The binder covers a mostly β-stranded surface of a DUF6265 domain-containing protein from Bacteroidota. Small and aliphatic side chains make up much of this patch, with prolines, aromatic rings and charged groups around them.

Target sequence: MKKIILSLTIFLFAMQTHAQTTEAFKWLTGTWKINTGQGYVVEQWDLLNDSTYCGRSFFVKPSNDTLPQEAILLVLRKGSWYYIPTVIGQNNSKPVTFKVQFVGRSEFICTNPDHDFPQRIAYRRIKNRLFASIEGLNKGKYAKQNFDFSLE

Starting minibinder, 71 residues: VDFDDDDDDEELEELLDALEKRLKKKGSKKEDYVFAIAYAKAALDFKKEFPDSDLAKFAKELLKEAEKKLQ

A model of the two together, with the target as the first chain:
Amino acid sequence: MKKIILSLTIFLFAMQTHAQTTEAFKWLTGTWKINTGQGYVVEQWDLLNDSTYCGRSFFVKPSNDTLPQEAILLVLRKGSWYYIPTVIGQNNSKPVTFKVQFVGRSEFICTNPDHDFPQRIAYRRIKNRLFASIEGLNKGKYAKQNFDFSLE
Amino acid sequence: VDFDDDDDDEELEELLDALEKRLKKKGSKKEDYVFAIAYAKAALDFKKEFPDSDLAKFAKELLKEAEKKLQ
């Protein structure tokens, strides 16, 4: 009886600490690329500290010049993760906070129902591919855009 | 140390304002500087919603690093 209770307690504790640590998103780190034929869309993810990942996206021209697109913070706070993109180069660009609703082994889903578009963002890794999507109502019409990255 | 979280927020806001003005004057910049500003904006916005966050301390360190590169 004591052994069974202790084993179950240790298992539940280990699941909680993993979900509340940066280990949950270790699969996301790296440099991810889409070849557009006219350059590359790049999304790069790095672990910065014990509560934060930084993402950045940019376009790489054939000349190797870069065009910054978005900065992203993925932040752990009190057992919840938040996905916070900021679009670069727009006047009055404001950060938008999405709450992570689901954390899987190699995927996550985050939402902001009050955002104009998108209201839902999802990431899933399969081997060396990263599938990202944005979706929701855009001016009353459903839209979805998919991004199919390969690991560099 | 962490007793001064509000002071860190004010320092970050001042540093952010200064670096954004320099970015606008010079036009497009090195990507590290541009991303550091964006991260700092996100950290300040998040701290307004969640005052117990220490994300602003990280963002201040990123801006200081970017400021060195802009010299």

The binder's second helix lies across target A71, L73 and I84, reaching from target R56 and P68 at one end to R77 and Y82 at the other. All structures and changes in binding described here are computed from predicted interfaces, and none is measured. Each mutant is made from, and compared with, the best design so far, called the parent.

## Mutant 1

A42G and D45Q alter helix 2, and F50M the following loop. Binder A42 rests on target L73, I84 and P95, D45 on P95, and F50 on R77 and Y82. Versus the parent, this mutant is predicted to be the weaker binder, and it is dropped. G42 only grazes the target, Q45 hydrogen-bonds to the target P95 backbone, and M50 disengages. Binder D52 also loses salt bridges to target R77 and K78, so the combined losses may outweigh the new bond.

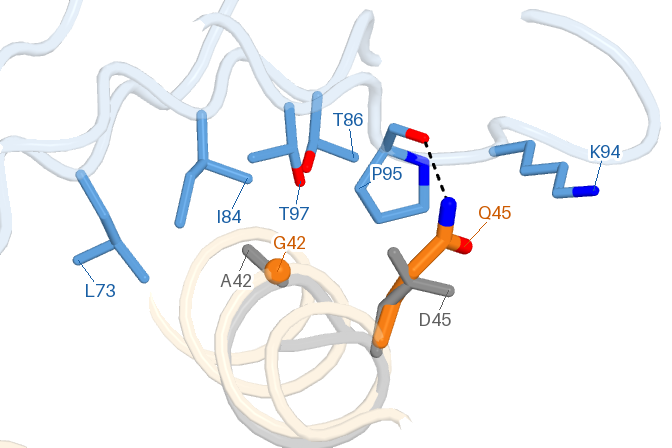
A42G and D45Q near target L73, I84 and P95, with old side chains gray, new ones orange and target residues blue. The close-ups each come from a single predicted structure, whose polar contacts are dashed; the text counts only contacts that most of the models share.

## Mutant 2

D32F replaces a helix 2 aspartate paired with target R56. In helix 3, L55I changes a residue touching target L73 and V75, and F58L one touching target L48. The modelled result is much weaker binding, so the parent stays. F32 and I55 find no lasting partner, while L58 merely brushes the surface. Losing both a salt bridge and nonpolar packing is the likely cost.

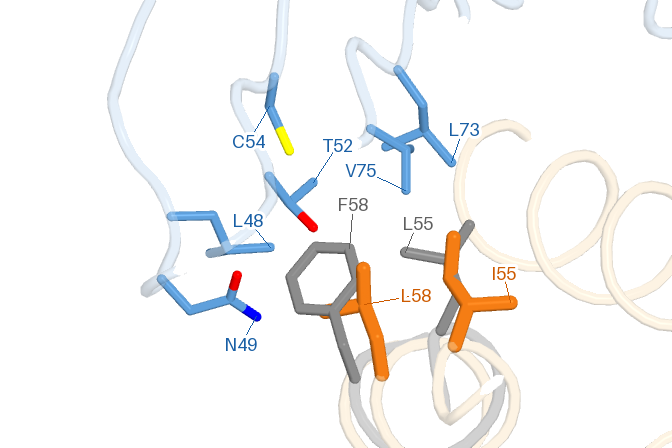
F58L and L55I beside target L48, L73 and V75.

## Mutant 3

F35M and Y39F change two aromatics of helix 2. Binder F35 spans target R56, F58, P68, E70, A71 and I88, while Y39 covers target C54, A71 and L73 and hydrogen-bonds to the G55 backbone. The predicted effect on affinity is strongly detrimental, and neither is kept. M35 misses target F58, F39 packs without the hydrogen bond, and binder D32 loses its salt bridge. Methionine may fill the broad site less well than a ring, though the two mutations are not separated.

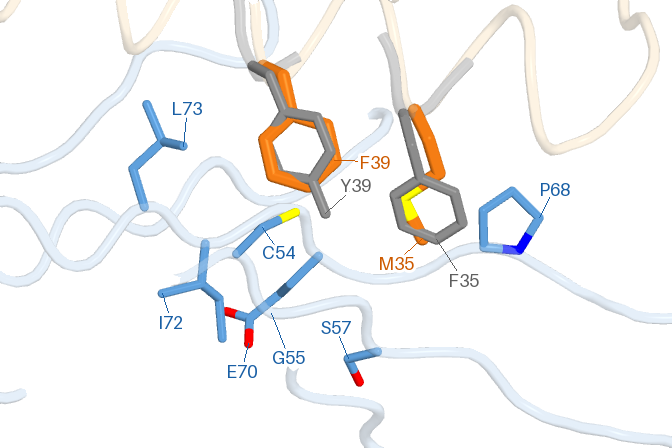
F35M and Y39F among target C54, G55, P68 and L73.

## Mutant 4

F50M removes the loop's ring from target R77 and Y82, and L55N puts an amide where leucine meets target L73 and V75. Together they are predicted to make a tighter binder, which becomes the parent. Neither new side chain holds the target, but the pose shifts. Helix 1 engages, with binder D8 pairing with target R77 and K78, and binder L15 meeting target L48. The gain may come from this repositioning.

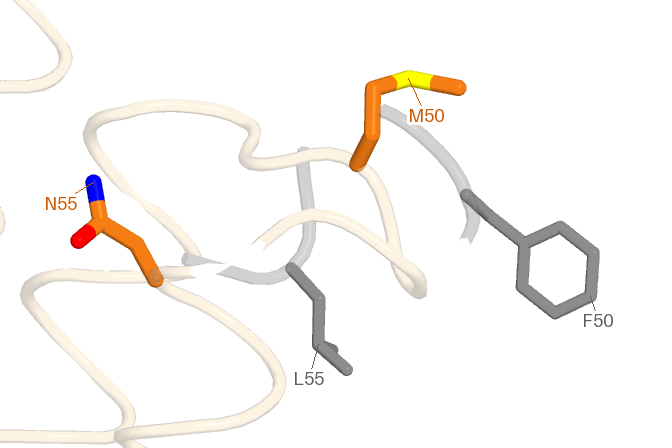
L55N and F50M, with the old binder laid onto the new pose.

## Mutant 5

L16V and K24D change helix 1 residues that lack stable target contacts, while Y39F removes the hydroxyl bonded to target G55. Against the parent, this is computed to be by far the weaker binder, and it is discarded. F39 retains most of the tyrosine's packing, but binder D8 loses target K78. The missing hydroxyl or a disturbed helix 1 could contribute, since valine and aspartate are relatively poor helix formers.

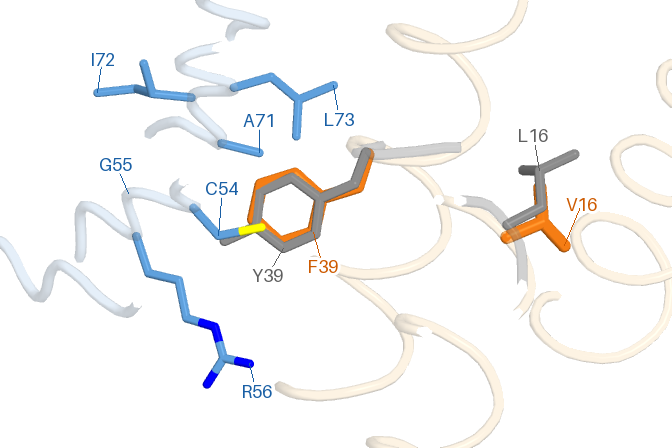
Y39F and L16V, with target C54, G55, A71 and L73.

## Mutant 6

D8W replaces the partner of target R77 and K78, and A18Q a helix 1 residue against target L48. F35I replaces the ring over target R56, P68, E70 and A71. They produce much weaker predicted binding and are rejected. W8 reaches target V75 and Q18 stays on L48, but I35 keeps only target R56 and A71. The lost charge pairs and the shorter reach of isoleucine plausibly both matter.

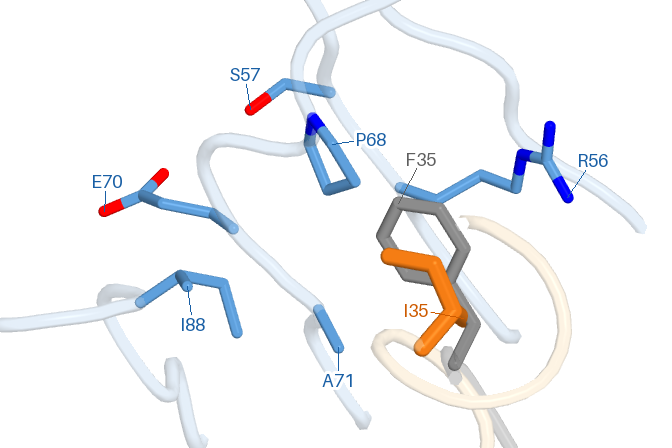
F35I amid target R56, P68, E70 and A71.

## Mutant 7

A18G trims the contact with target L48, Y39R replaces the ring over target C54, G55 and A71 to L73, and A43R enlarges a helix 2 residue skimming target L73. The expected effect on affinity is severely detrimental, and the parent stands. No reliable bound arrangement emerges, so new contacts cannot be assigned. Two long, charged side chains probably suit this nonpolar patch poorly.

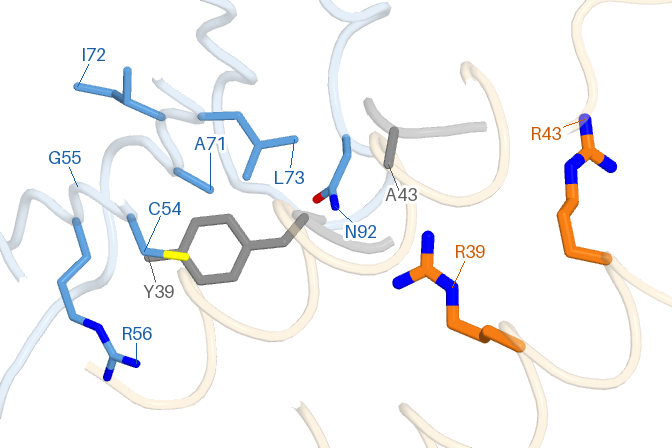
Y39R and A43R laid onto the parent's pose, near target C54, A71 and L73.

## Mutant 8

D54E and F58L alter helix 3, where neither residue now touches the target consistently. They are predicted to leave the binder neither tighter nor looser, and are not adopted. Both replacements also stay clear of the target, which probably explains the indifference.

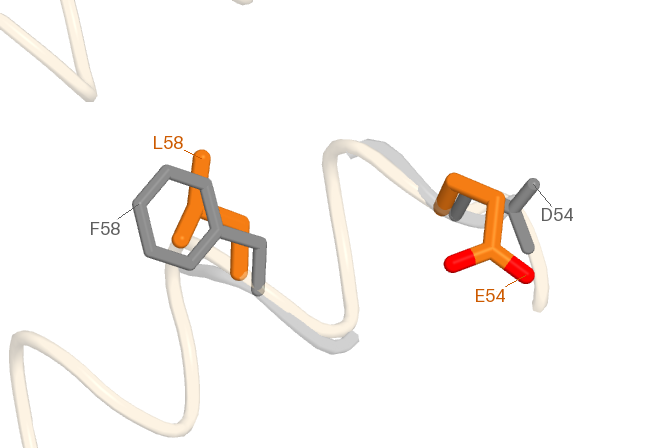
D54E and F58L on the binder.

## Mutant 9

D2T and K26L change loop residues without regular target contact, and Y39F removes the hydrogen bond to target G55. Versus the parent, this mutant is modelled as the stronger binder, and all three mutations carry forward. T2 and L26 remain unengaged, but the pose shifts. Binder V34 and F35 regain target I88, F35 also reaches target F58, and the salt bridges of binder D8 disappear. F39 touches the same residues as in mutants 3 and 5, so its contacts do not explain the opposite result. The accompanying mutations presumably matter.

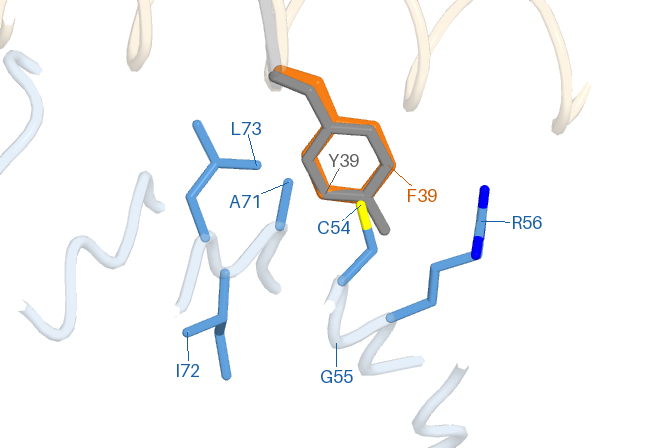
Y39F over target C54, G55, R56, A71, I72 and L73.

## Mutant 10

F39A removes the ring covering target C54, R56 and A71 to L73, while A42N enlarges the residue against target L73 and P95. The pair yields far weaker computed binding and is set aside. A39 scarcely reaches the surface. N42 hydrogen-bonds to target T86 and the backbones of A71 and I84, but these bonds apparently cannot repay the lost aromatic packing and the cost of stripping water from an amide.

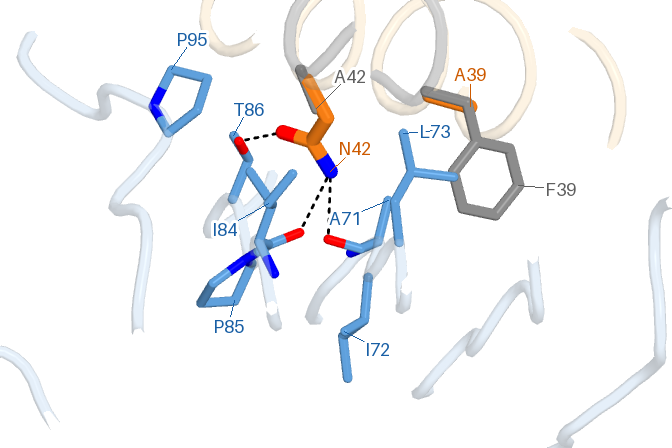
A42N and F39A beside target A71, L73, I84 and T86.

## Mutant 11

E20D shortens a helix 1 residue outside the interface, and E31M replaces a helix 2 glutamate hydrogen-bonded to target T66. No appreciable effect on affinity is expected, so the parent remains. D20 stays unengaged, while M31 lies against target F58, T66 and P68. Nonpolar contact seems to compensate for the lost bond.

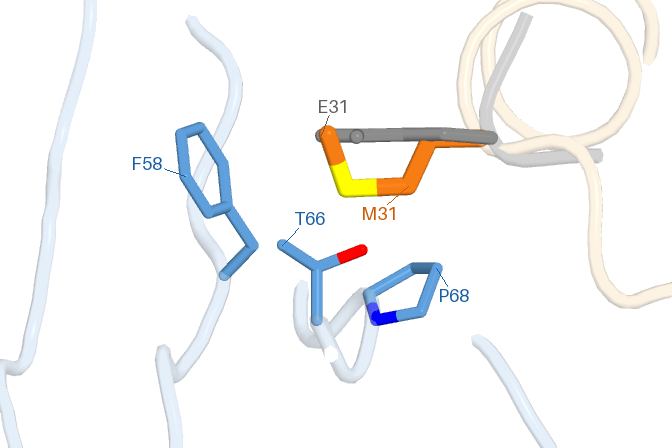
E31M near target F58, T66 and P68.

## Mutant 12

S28N alters a loop residue free of the target, A42G removes a methyl from target L73 and P95, and F58L shrinks the binder side chain on target L48, T52 and L73. They are predicted to make the binder tighter, giving a new parent. N28 stays free, and G42 and L58 touch only lightly. Elsewhere, binder F35 gains target E70, F39 gains target G55, and the D54 backbone bonds to target R77. Smaller side chains may let the helices settle better, although A42G and F58L brought no gain in earlier combinations.

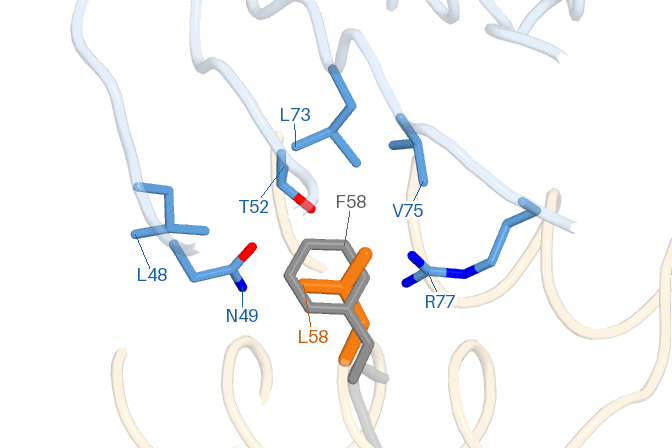
F58L near target L48, T52, L73 and R77.

## Mutant 13

E31N shortens the residue bonded to target T66, and D54E lengthens the one whose backbone bonds to target R77. The mutant is predicted to bind about as well as the parent, which is retained. Both bonds persist, and N31 adds contact with target P68. Such tolerance is reasonable, since an amide can still hydrogen-bond and a backbone bond needs no particular side chain.

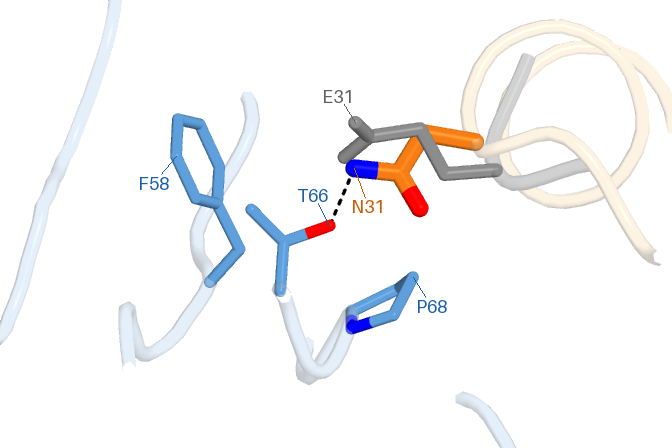
E31N beside target F58, T66 and P68.

## Mutant 14

R22E reverses a helix 1 charge with no stable target partner, E31N changes the contact with target T66, and K41M replaces a helix 2 lysine lying on target T86 and P95. The modelled result is weaker binding, and none is kept. N31 preserves its bond, whereas M41 only skims target T86, S93 and P95. Because mutant 13 tolerates E31N, suspicion falls on the looser packing at 41 or the charge reversal.

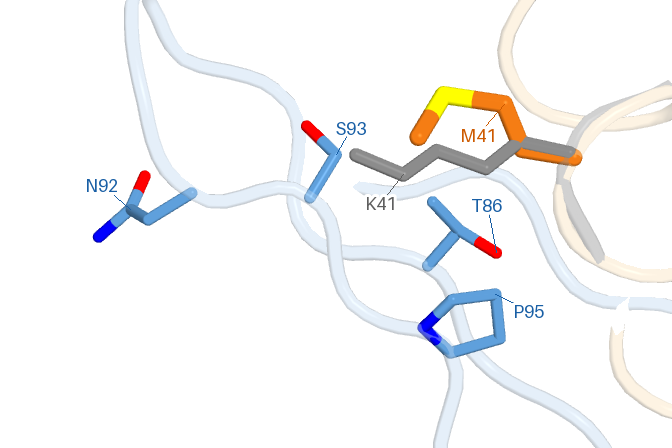
K41M near target T86, S93 and P95.

## Mutant 15

K24D changes a helix 1 position off the interface, and V34T a helix 2 valine against target P68 and I88. Essentially no effect on affinity is predicted, and the parent is unchanged. D24 stays clear, and T34 keeps both contacts, probably because threonine shares valine's branched shape.

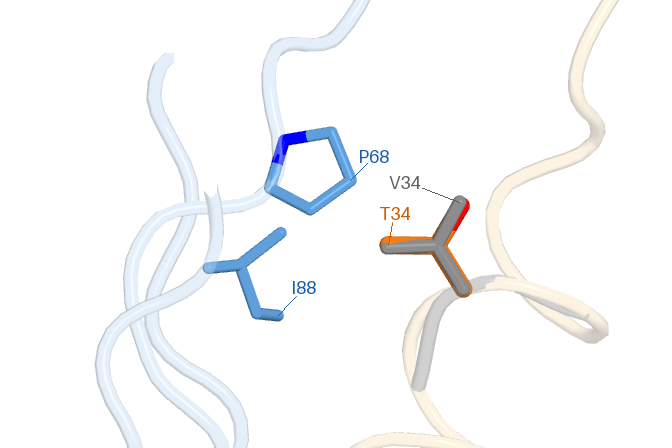
V34T against target P68 and I88.

## Mutant 16

A38I, G42N and F46L run along helix 2. Binder A38 touches target I88, G42 grazes target L73, I84, T86 and P95, and F46 spreads over target V75, R77, Y82, I84 and T97. The mutations are expected to make a much looser binder and are dropped. I38 and N42 add contacts, but L46 keeps only target V75 and I84, and binder V34, F35 and F39 all lose some packing. Added bulk may prop the helix up while leucine leaves the aromatic site underfilled.

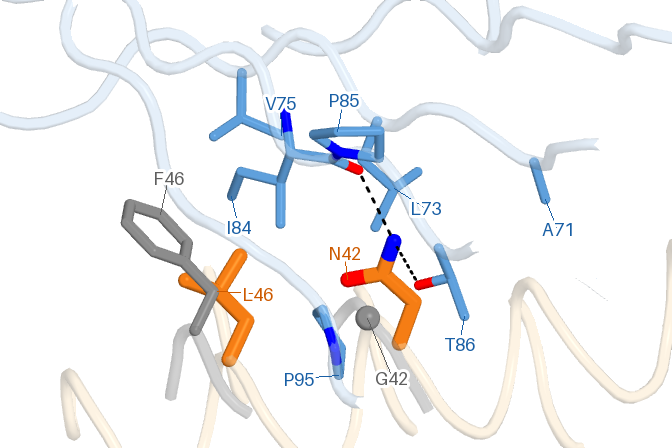
G42N and F46L among target L73, V75, I84 and T86.

## Mutant 17

V34A trims the side chain on target P68 and I88, and N55E replaces an amide now hydrogen-bonded to target R77. Versus the parent, this is predicted to be a far weaker binder, and it is rejected. A34 hardly reaches target I88, and E55 forms no lasting contact despite a charge complementary to arginine. Both ends of the interface appear to loosen.

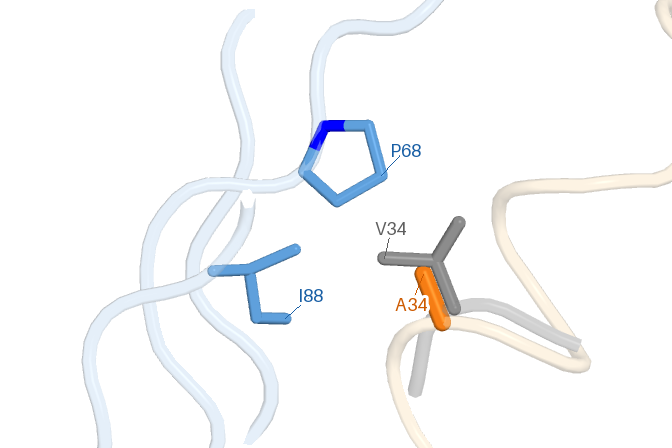
V34A beside target P68 and I88.

## Mutant 18

F35W enlarges the ring in the target site around R56 and P68, A38Y enlarges the residue on target I88, and F46E puts an acid in place of the ring near target V75 and Y82. They produce much weaker modelled binding and are not retained. W35 keeps the same partners and Y38 adds a bond to the target G89 backbone, but E46 holds only target I84. Lost packing at 46 is the likeliest cause, though crowding by the larger rings is possible.

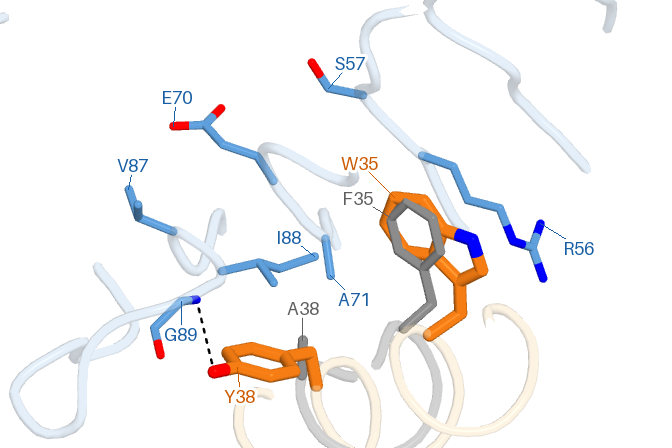
F35W and A38Y near target R56, A71, I88 and G89.

## What the surface favors

The best design is mutant 12, which carries D2T, K26L, S28N, Y39F, A42G, F50M, L55N and F58L. Its interface is modelled with confidence, and its predicted binding is far better than that of the starting design.

Final sequence: VTFDDDDDDEELEELLDALEKRLKKLGNKKEDYVFAIAFAKGALDFKKEMPDSDNAKLAKELLKEAEKKLQ

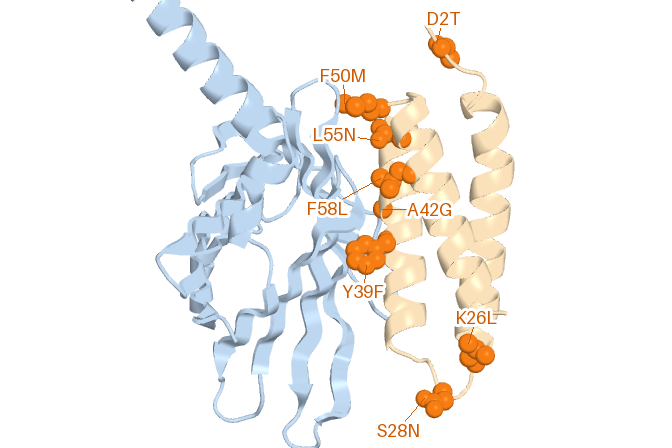
The final complex, with the target pale blue, the binder pale orange and side chains that differ from the start as orange spheres.

The predictions favor a helix that lays three aromatic rings across the target's strands. Binder F35 covers target R56, F58, P68 and I88, binder F39 covers target C54 to R56 and A71 to L73, and binder F46 covers target V75, R77, Y82 and I84. Position 39 accepts tyrosine or phenylalanine, depending on context. Between the rings, small residues are preferred: alanine at 38, and glycine or alanine at 42.

Around this core, the favored binder has valine or threonine at 34, lysine at 41 against target T86 and P95, and M50, the backbone of 54 and N55 gathered at target R77. Position 31 tolerates polar or nonpolar side chains.

The predictions argue against replacing the three rings with aliphatic or charged residues, enlarging the positions between them, or giving up packing for extra hydrogen bonds. These preferences are inferred from combined mutations, and each is best judged within the pose of the whole binder.